# Sequence changes in a nanobody designed against ribonuclease M5

The target is the Toprim domain of ribonuclease M5 from Fusobacterium nucleatum subsp. nucleatum.

Target sequence: KEVIVVEGKDDISAVKNAVDAEVFQVNGHAVRKNKSIEILKLAYENKGLIILTDPDYAGEEIRKYLCKHFPNAKNAYISRVSGTK

Starting nanobody, numbered sequentially rather than by an antibody scheme: EVQLVESGGGVVQPGGSLRLSCAASGFTFSRNRMYWYRQAAGIERELIASISRSGEAMYVKSVKGRFTISRDNSENTMYLQMNSLRAEDTGLYYCAKLRADSGGYKVLTGDDPPYWGQGTLVTVSS

In silico complex, binder last:
């Protein structure tokens, strides 16, 4: 029942097709701003987070940032099968 | 146009209760996660609770167990039942929705503020 956090629009489509969970998209440029963090913090404290970013440099930087704020968040990855769902 | 109108605020003693309402129009209420924020004097507006499309609630620690968020999708109305009120709960209470909500997901941007109402004032004093 965790909330899934994704970075891009393409990630949202793949996730929604694969699982029945609430999905929050973060803007890569805005993810470091306090407003995004407080909404994610609410989800983290109440349900937990699953961080699902692209397996690239930008996605890993976002994952590192989110893990710093949410150390018990779970990490999920798509890269092994080209991200097709 | 999106309109959110809060009501139900007032003056109450510590330990008392209030029920806030948020009347919504101008968007499909039943498809939107809704939020309550509050703002005490001298600090930024802070998120305190949210409720999913289906009625699942989330709360910050400072209000969990004391506040109950609910919604009535047939009336386009969200509620906040506040019990065991404390002086630190004093402030303006706002209902809010995020600007983007597409396909059951939420877009979080630091530069795009939520839609808010004008707020309803809650004063907890002895």
């Amino acid at each position: 029942k965790e909330v899934i956090v994704v970075e891009g629009k393409d990630d949202i489509s793949a996730v929604k097709n694969a699982v029945d969970a609430e999905v929050f998209q973060v803007n890569g440029h805005a993810v470091r701003k306090n407003k995004s963090i407080e909404i994610l913090k609410l989800a983290y404290e109440n349900k937990g987070l699953i961080i699902l970013t692209d397996p690239d440099y930008a996605g890993e930087e976002i994952r590192k940032y989110l893990c710093k704020h949410f150390p018990n968040a779970k990490n999920a990855y798509i890269s092994r099968v080209s991200g097709t769902k | 146009e999106v309109q959110l109108v809060e009501s139900g605020g007032g003056v109450v003693q510590p330990g008392g209760s209030l029920r806030l309402s948020c009347a919504a129009s101008g968007f499909t209420f039943s498809r939107n996660r809704m939020y309550w924020y509050r703002q005490a004097a001298g600090i930024e507006r802070e998120l305190i609770a949210s409720i999913s499309r289906s009625g699942e609630a989330m709360y910050v620690k400072s209000v969990k167990g004391r506040f109950t968020i609910s919604r009535d999708n047939s009336e386009n109305t969200m509620y906040l039942q506040m019990n065991s009120l404390r002086a630190e709960d004093t402030g303006l209470y706002y209902c809010a929705k995020l600007r983007a909500d597409s396909g059951g997901y939420k877009v979080l941007t630091g530069d795009d503020p939520p839609y808010w109402g004008q707020g309803t004032l809650v004063t907890v004093s002895s």

All structures and binding effects described here were predicted by computer, not measured in experiments.

## Trial 1: G104N

G104, in the nanobody's CDR3 loop, only brushed the target's K16. Asparagine in its place was predicted to be helpful, and the change was kept. N104 rested against target A21 and formed a backbone hydrogen bond with target V23. Nearby, binder Y105 gained a hydrogen bond to target Q25, and binder K106 a salt bridge to target E22. In this setting, the benefit may have come from the whole segment fitting better.

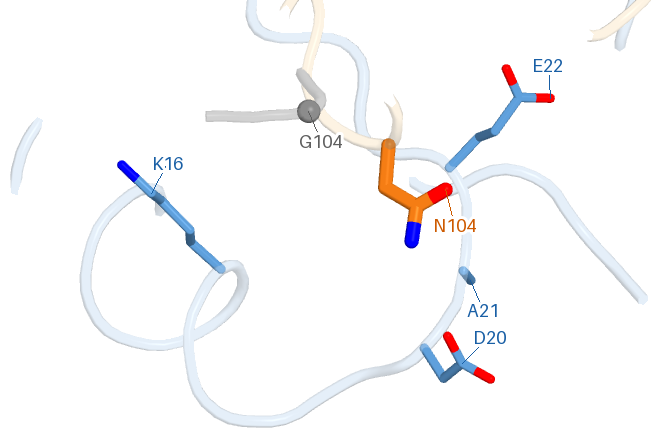
G104N near target K16, A21 and E22, with the old residue in gray, the new in orange and the target in blue. The close-ups each come from a single predicted structure, whose polar contacts are dashed; the text goes by what most predictions agree on, which may be fewer bonds.

## Trial 2: N104V

Valine replaced N104, which touched target A21 and bonded to the backbone of V23. The variant was a far poorer predicted binder, so asparagine stayed. No reliable pose emerged, leaving no contacts to interpret. Possibly valine, which branches close to the backbone, resisted a loop shape open to glycine and asparagine.

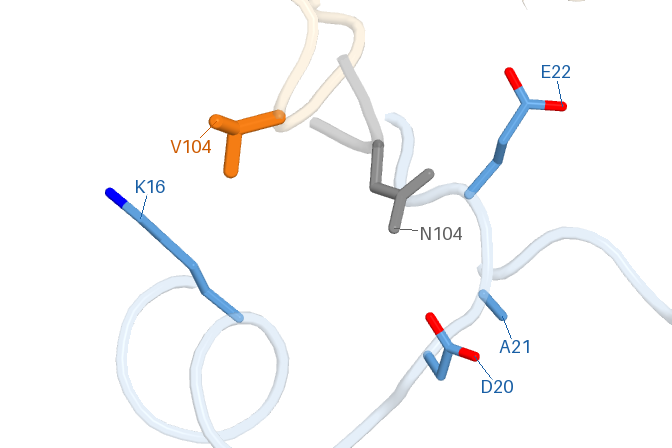
N104V laid onto the earlier design's pose, near target K16, A21 and E22.

## Trial 3: K106Y

The binder's K106 lay against target F24, formed a salt bridge with E22 and paired with the backbone of V23 and Q25. With tyrosine there, the nanobody was predicted to bind better and became the best design so far. The salt bridge disappeared, but the other contacts held. Binder L98 also reached target F24, binder S102 bonded to target K16, and binder N104 met target E22. An aromatic ring probably suited the surface around F24 better than lysine's flexible chain.

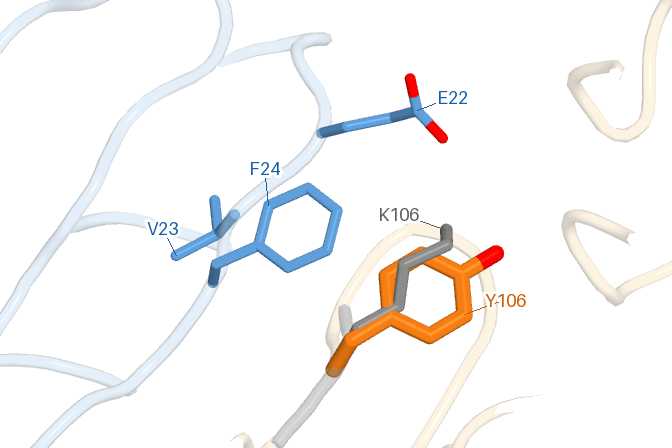
K106Y beside target E22, V23 and F24.

## Trial 4: Y106F and L108F

Two CDR3 residues became phenylalanine. Y106 lay on target F24, while L108 nestled among target F24, V26, S36, I39 and L40 and bonded to the backbone of Q25. The result was a large predicted loss, and both changes were dropped. F106 kept tyrosine's contacts, but F108 touched only target S36 and I39 and lost the backbone bond. That suggested a poor fit at 108, although neither change was tested alone.

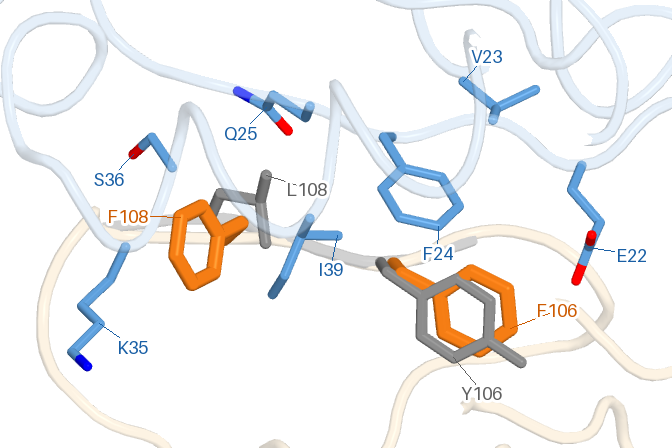
Y106F and L108F with target residues including F24, Q25, S36 and I39.

## Trial 5: S50I and N104D

S50, in CDR2, grazed target L42, and the binder's N104 contacted target E22 and the backbone of V23. Changing both was predicted to be very harmful, and neither was retained. I50 settled against target L42, but D104 lost asparagine's contacts and only skimmed target K16. A negative charge near target E22 may have been unwelcome, though the bulkier isoleucine could share the blame.

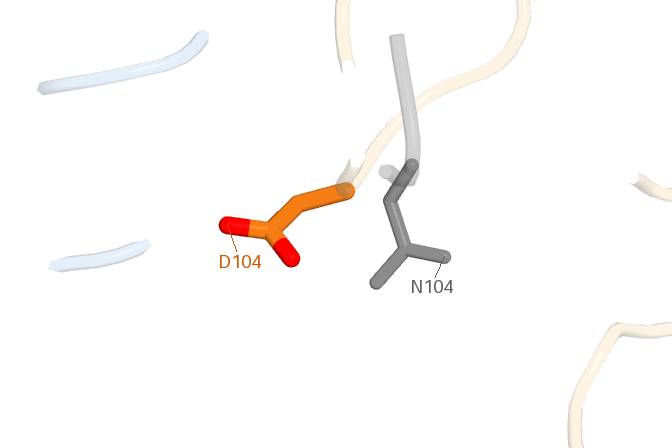
N104D, with the old binder laid onto the new pose.

## Trial 6: R99L and S102T

In CDR3, R99 had no lasting contact with the target, while S102 hydrogen-bonded to target K16. The pair of changes was predicted to be harmless but no improvement, so the best design so far stood. Neither new residue held a steady contact, which suggested that the bond to K16 mattered little.

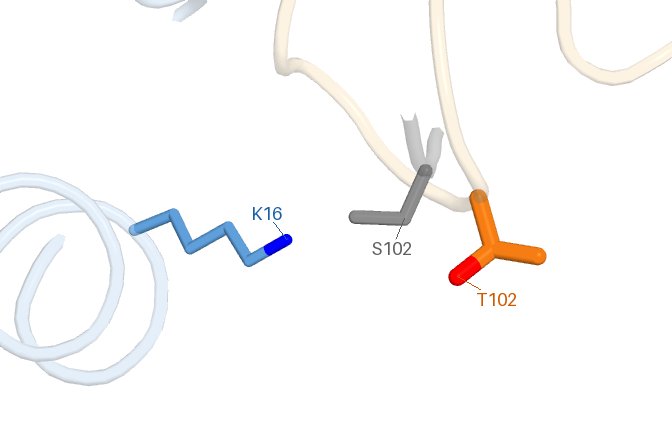
S102T near target K16.

## Trial 7: P113E

P113, late in CDR3, made no consistent contact with the target. The glutamate variant was predicted to bind worse and was set aside. E113 formed a salt bridge with target K35, but binder L98, S102 and G110 lost their respective contacts with target F24, K16 and S36. The loop may have shifted at a cost that the new charge pair could not repay.

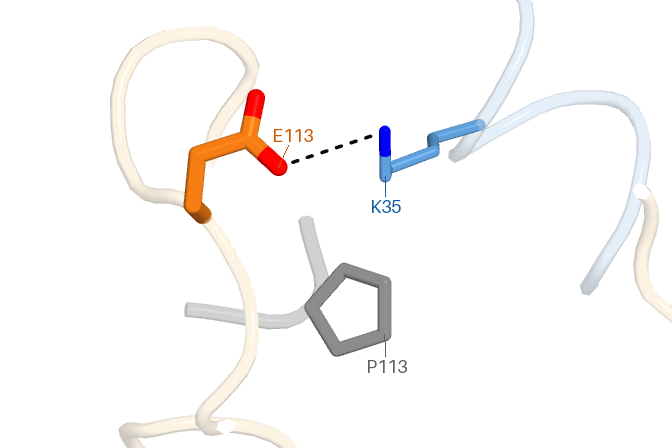
P113E near target K35, with the old binder laid onto the new pose.

## Trial 8: S50F and L108W

Large aromatic residues replaced the binder's S50, at the edge of target L42, and L108, seated among target F24, V26, I39 and L40. This made a much poorer predicted binder, which was not carried forward. F50 reached target F24 and L42, but W108 retained only target S36 and lost the backbone bond to Q25. Tryptophan was probably too big for leucine's site, although crowding at 50 could also have contributed.

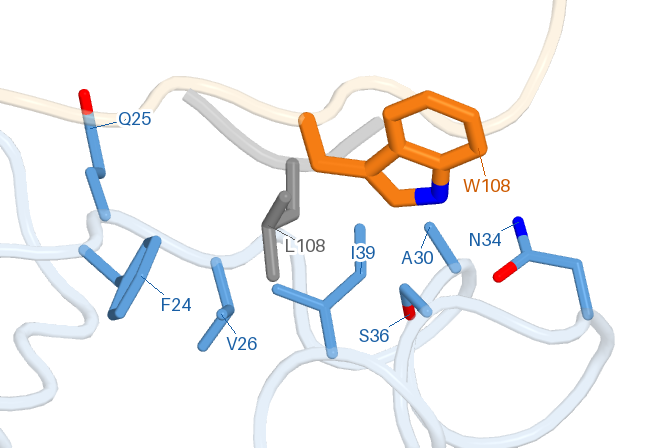
L108W among target residues including F24, Q25, V26, S36 and I39.

## Trial 9: N104G

The binder's N104, which touched target E22 and bonded to the backbone of V23, was returned to glycine. The variant was predicted to bind about as well, and N104 remained in place. Glycine made no steady contact, and binder S102 lost its bond to target K16. Asparagine's earlier advantage thus seemed to depend on context: with tyrosine at 106, the segment may have needed less support.

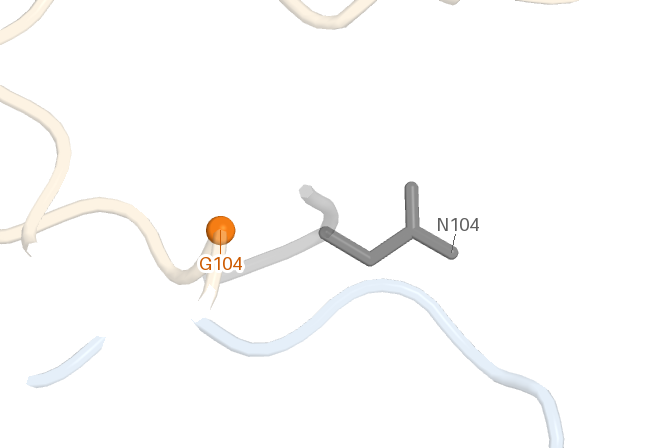
N104G, with the old binder laid onto the new pose.

## Trial 10: L108T

Threonine replaced the binder's L108, which contacted target F24, V26, S36, I39 and L40. A predicted loss followed, and leucine stayed. T108 preserved the backbone pairing with target Q25 and added a hydrogen bond to that backbone, but no longer reached V26 or L40. The extra polar bond apparently could not replace leucine's longer hydrophobic reach.

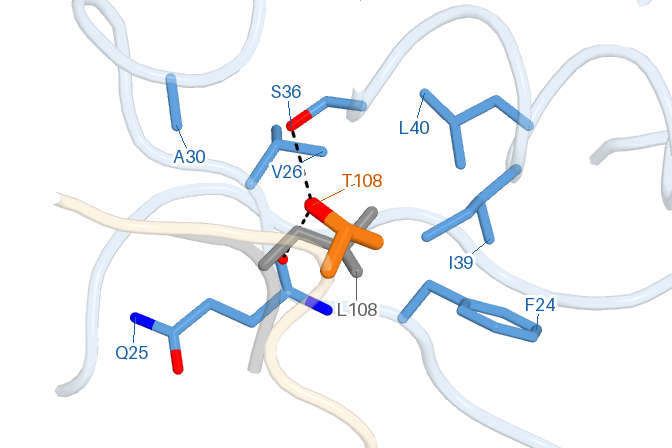
L108T with target residues including F24, Q25, V26, I39 and L40.

## Trial 11: P113E and P114L

Neither of these adjacent CDR3 prolines had a steady partner on the target. Replacing them together brought a predicted gain, and both changes entered the best design so far. E113 now hydrogen-bonded to target S36 instead of pairing with K35, which binder L114 touched only lightly.

Since P113E alone had been a predicted loss, P114L made the difference in that background, though it was never tried by itself. Removing the second proline may have let the loop settle more comfortably. The contacts explained little, as the same ones were lost elsewhere in both trials.

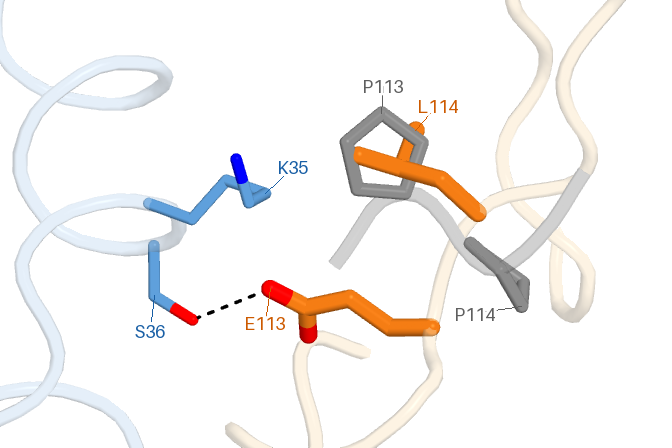
P113E and P114L near target K35 and S36, with the old binder laid onto the new pose.

## Trial 12: Y105M and L108Q

The binder's Y105 lay against target I12 and V23 and hydrogen-bonded to Q25, while its L108 occupied the hydrophobic patch around target V26. The double variant was predicted to bind far worse and was discarded. Both new residues made only glancing contacts, and binder N104 lost its hold on target E22 and V23. Losing the aromatic ring, putting a polar amide at a greasy site, or both may have unseated the segment.

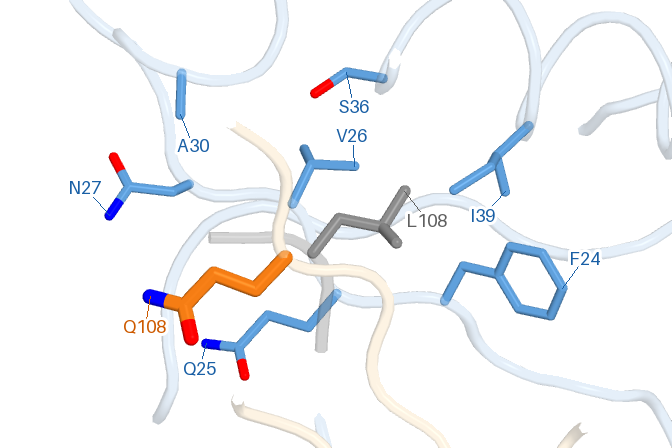
L108Q with target residues including F24, Q25, V26, N27 and I39.

## Trial 13: G110E

G110, in CDR3, sat just within reach of target H29, A30, K33 and S36. Glutamate there was predicted to be very harmful, so glycine was retained. E110 merely brushed target A30, and the binder's neighboring D111 lost its hydrogen bond and packing with target H29. The loop probably needed glycine's small size or backbone freedom at this spot.

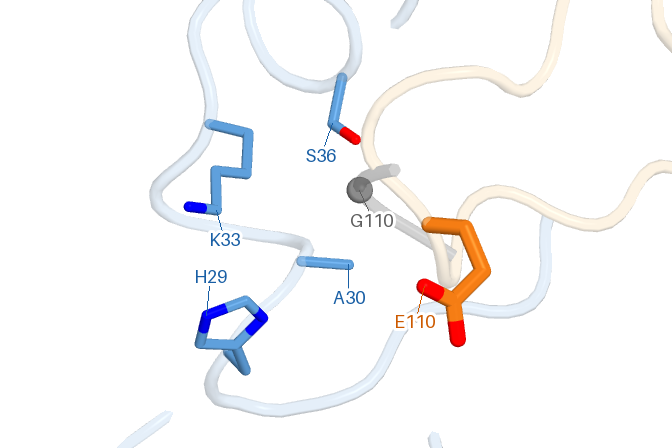
G110E near target H29, A30, K33 and S36.

## Trial 14: R33K

R33, in CDR1, formed a salt bridge with target E22. Lysine was predicted to be harmless, but offered no advantage and was not adopted. It made the same salt bridge, suggesting that the positive charge counted for more than the shape carrying it.

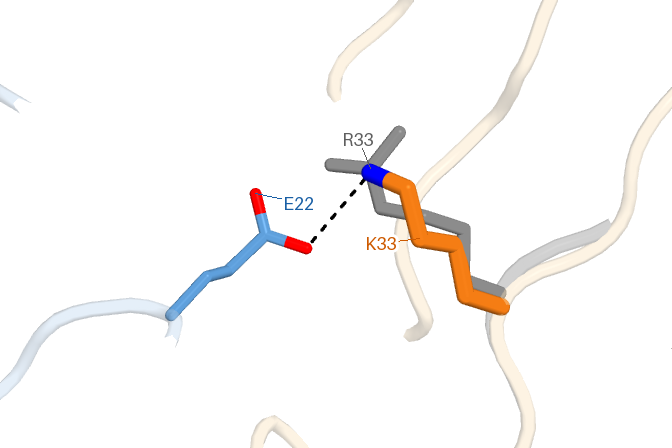
R33K beside target E22.

## Trial 15: S52D

S52, in CDR2, had only faint contact with target E22. Aspartate produced neither a predicted gain nor a loss, and serine stayed. D52 put a negative charge close to that glutamate, while the binder's E56 ceased to sit near it. One repulsion may simply have been traded for another.

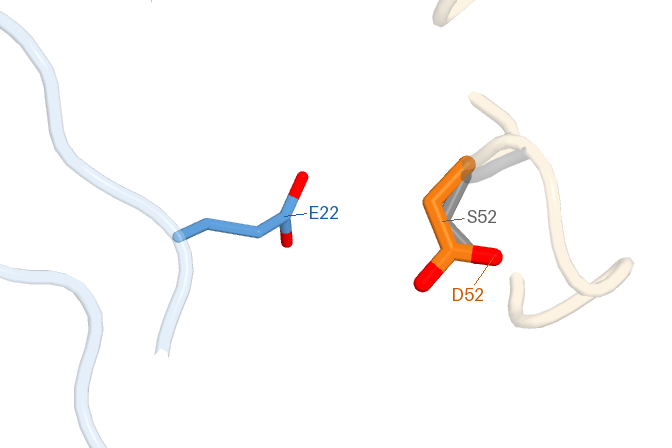
S52D beside target E22.

## Trial 16: Y35V and G110A

Y35, in CDR1, leaned on target I39, and the binder's G110 skirted target H29, A30, K33 and S36. Together the changes gave a large predicted loss and were rejected. Neither new residue kept a steady contact, and binder D111 and E113 lost their bonds to target H29 and S36, respectively. The lost H29 contact echoed G110E, hinting that even alanine was too much at 110, but removing the tyrosine ring may also have mattered.

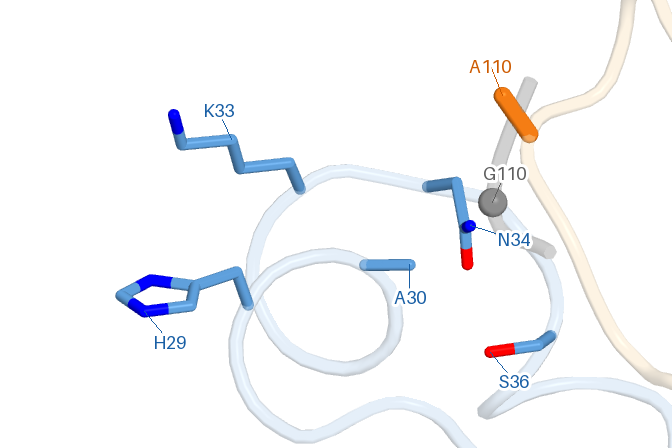
G110A near target H29, A30, K33, N34 and S36.

## The best design and what this target wants

The best design overall came from trial 11 and carried G104N, K106Y, P113E and P114L. It was predicted to bind far better than the starting nanobody, with a confidently modelled interface.

Final sequence: EVQLVESGGGVVQPGGSLRLSCAASGFTFSRNRMYWYRQAAGIERELIASISRSGEAMYVKSVKGRFTISRDNSENTMYLQMNSLRAEDTGLYYCAKLRADSGNYYVLTGDDELYWGQGTLVTVSS

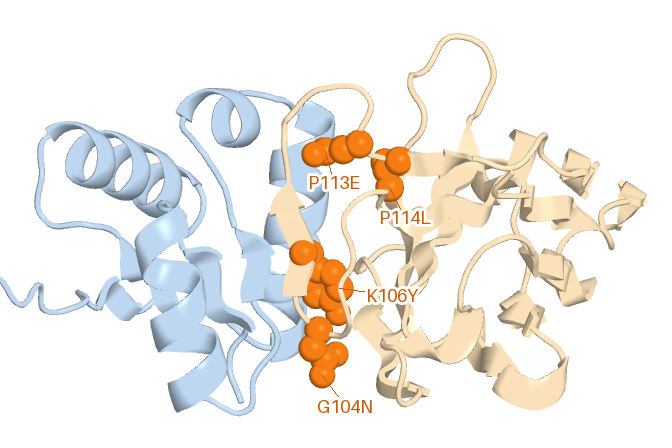
The final complex, with the target in pale blue, the binder in pale orange and side chains that differ from the start as orange spheres.

The predictions favor a CDR3 that pairs its backbone with the target strand at V23 and Q25, through binder positions 104, 106 and 108. Leucine suits 108, where it reaches target F24, V26, I39 and L40. Tyrosine is preferred over lysine at 106, against target F24, and with it present either asparagine or glycine serves at 104. Further along the loop, the predictions favor glycine at 110, next to the binder's D111 contact with target H29, and glutamate at 113 when leucine follows it.

Around this core, either arginine or lysine at binder position 33 can pair with target E22. The modelled interface also rests on binder Y105 against target I12 and V23, and on binder Y35, L47 and M58 along the target helix bearing I39 and L42, though none of these was changed alone.

The predictions argue against valine at 104, threonine at 108, glutamate at 110 and glutamate at 113 ahead of a proline. Aromatic residues or glutamine at 108, aspartate at 104 and alanine at 110 are also suspect, although each appeared only alongside another change. An added salt bridge or hydrogen bond does not guarantee a predicted gain, so keeping the backbone pairing and hydrophobic fit of CDR3 comes first.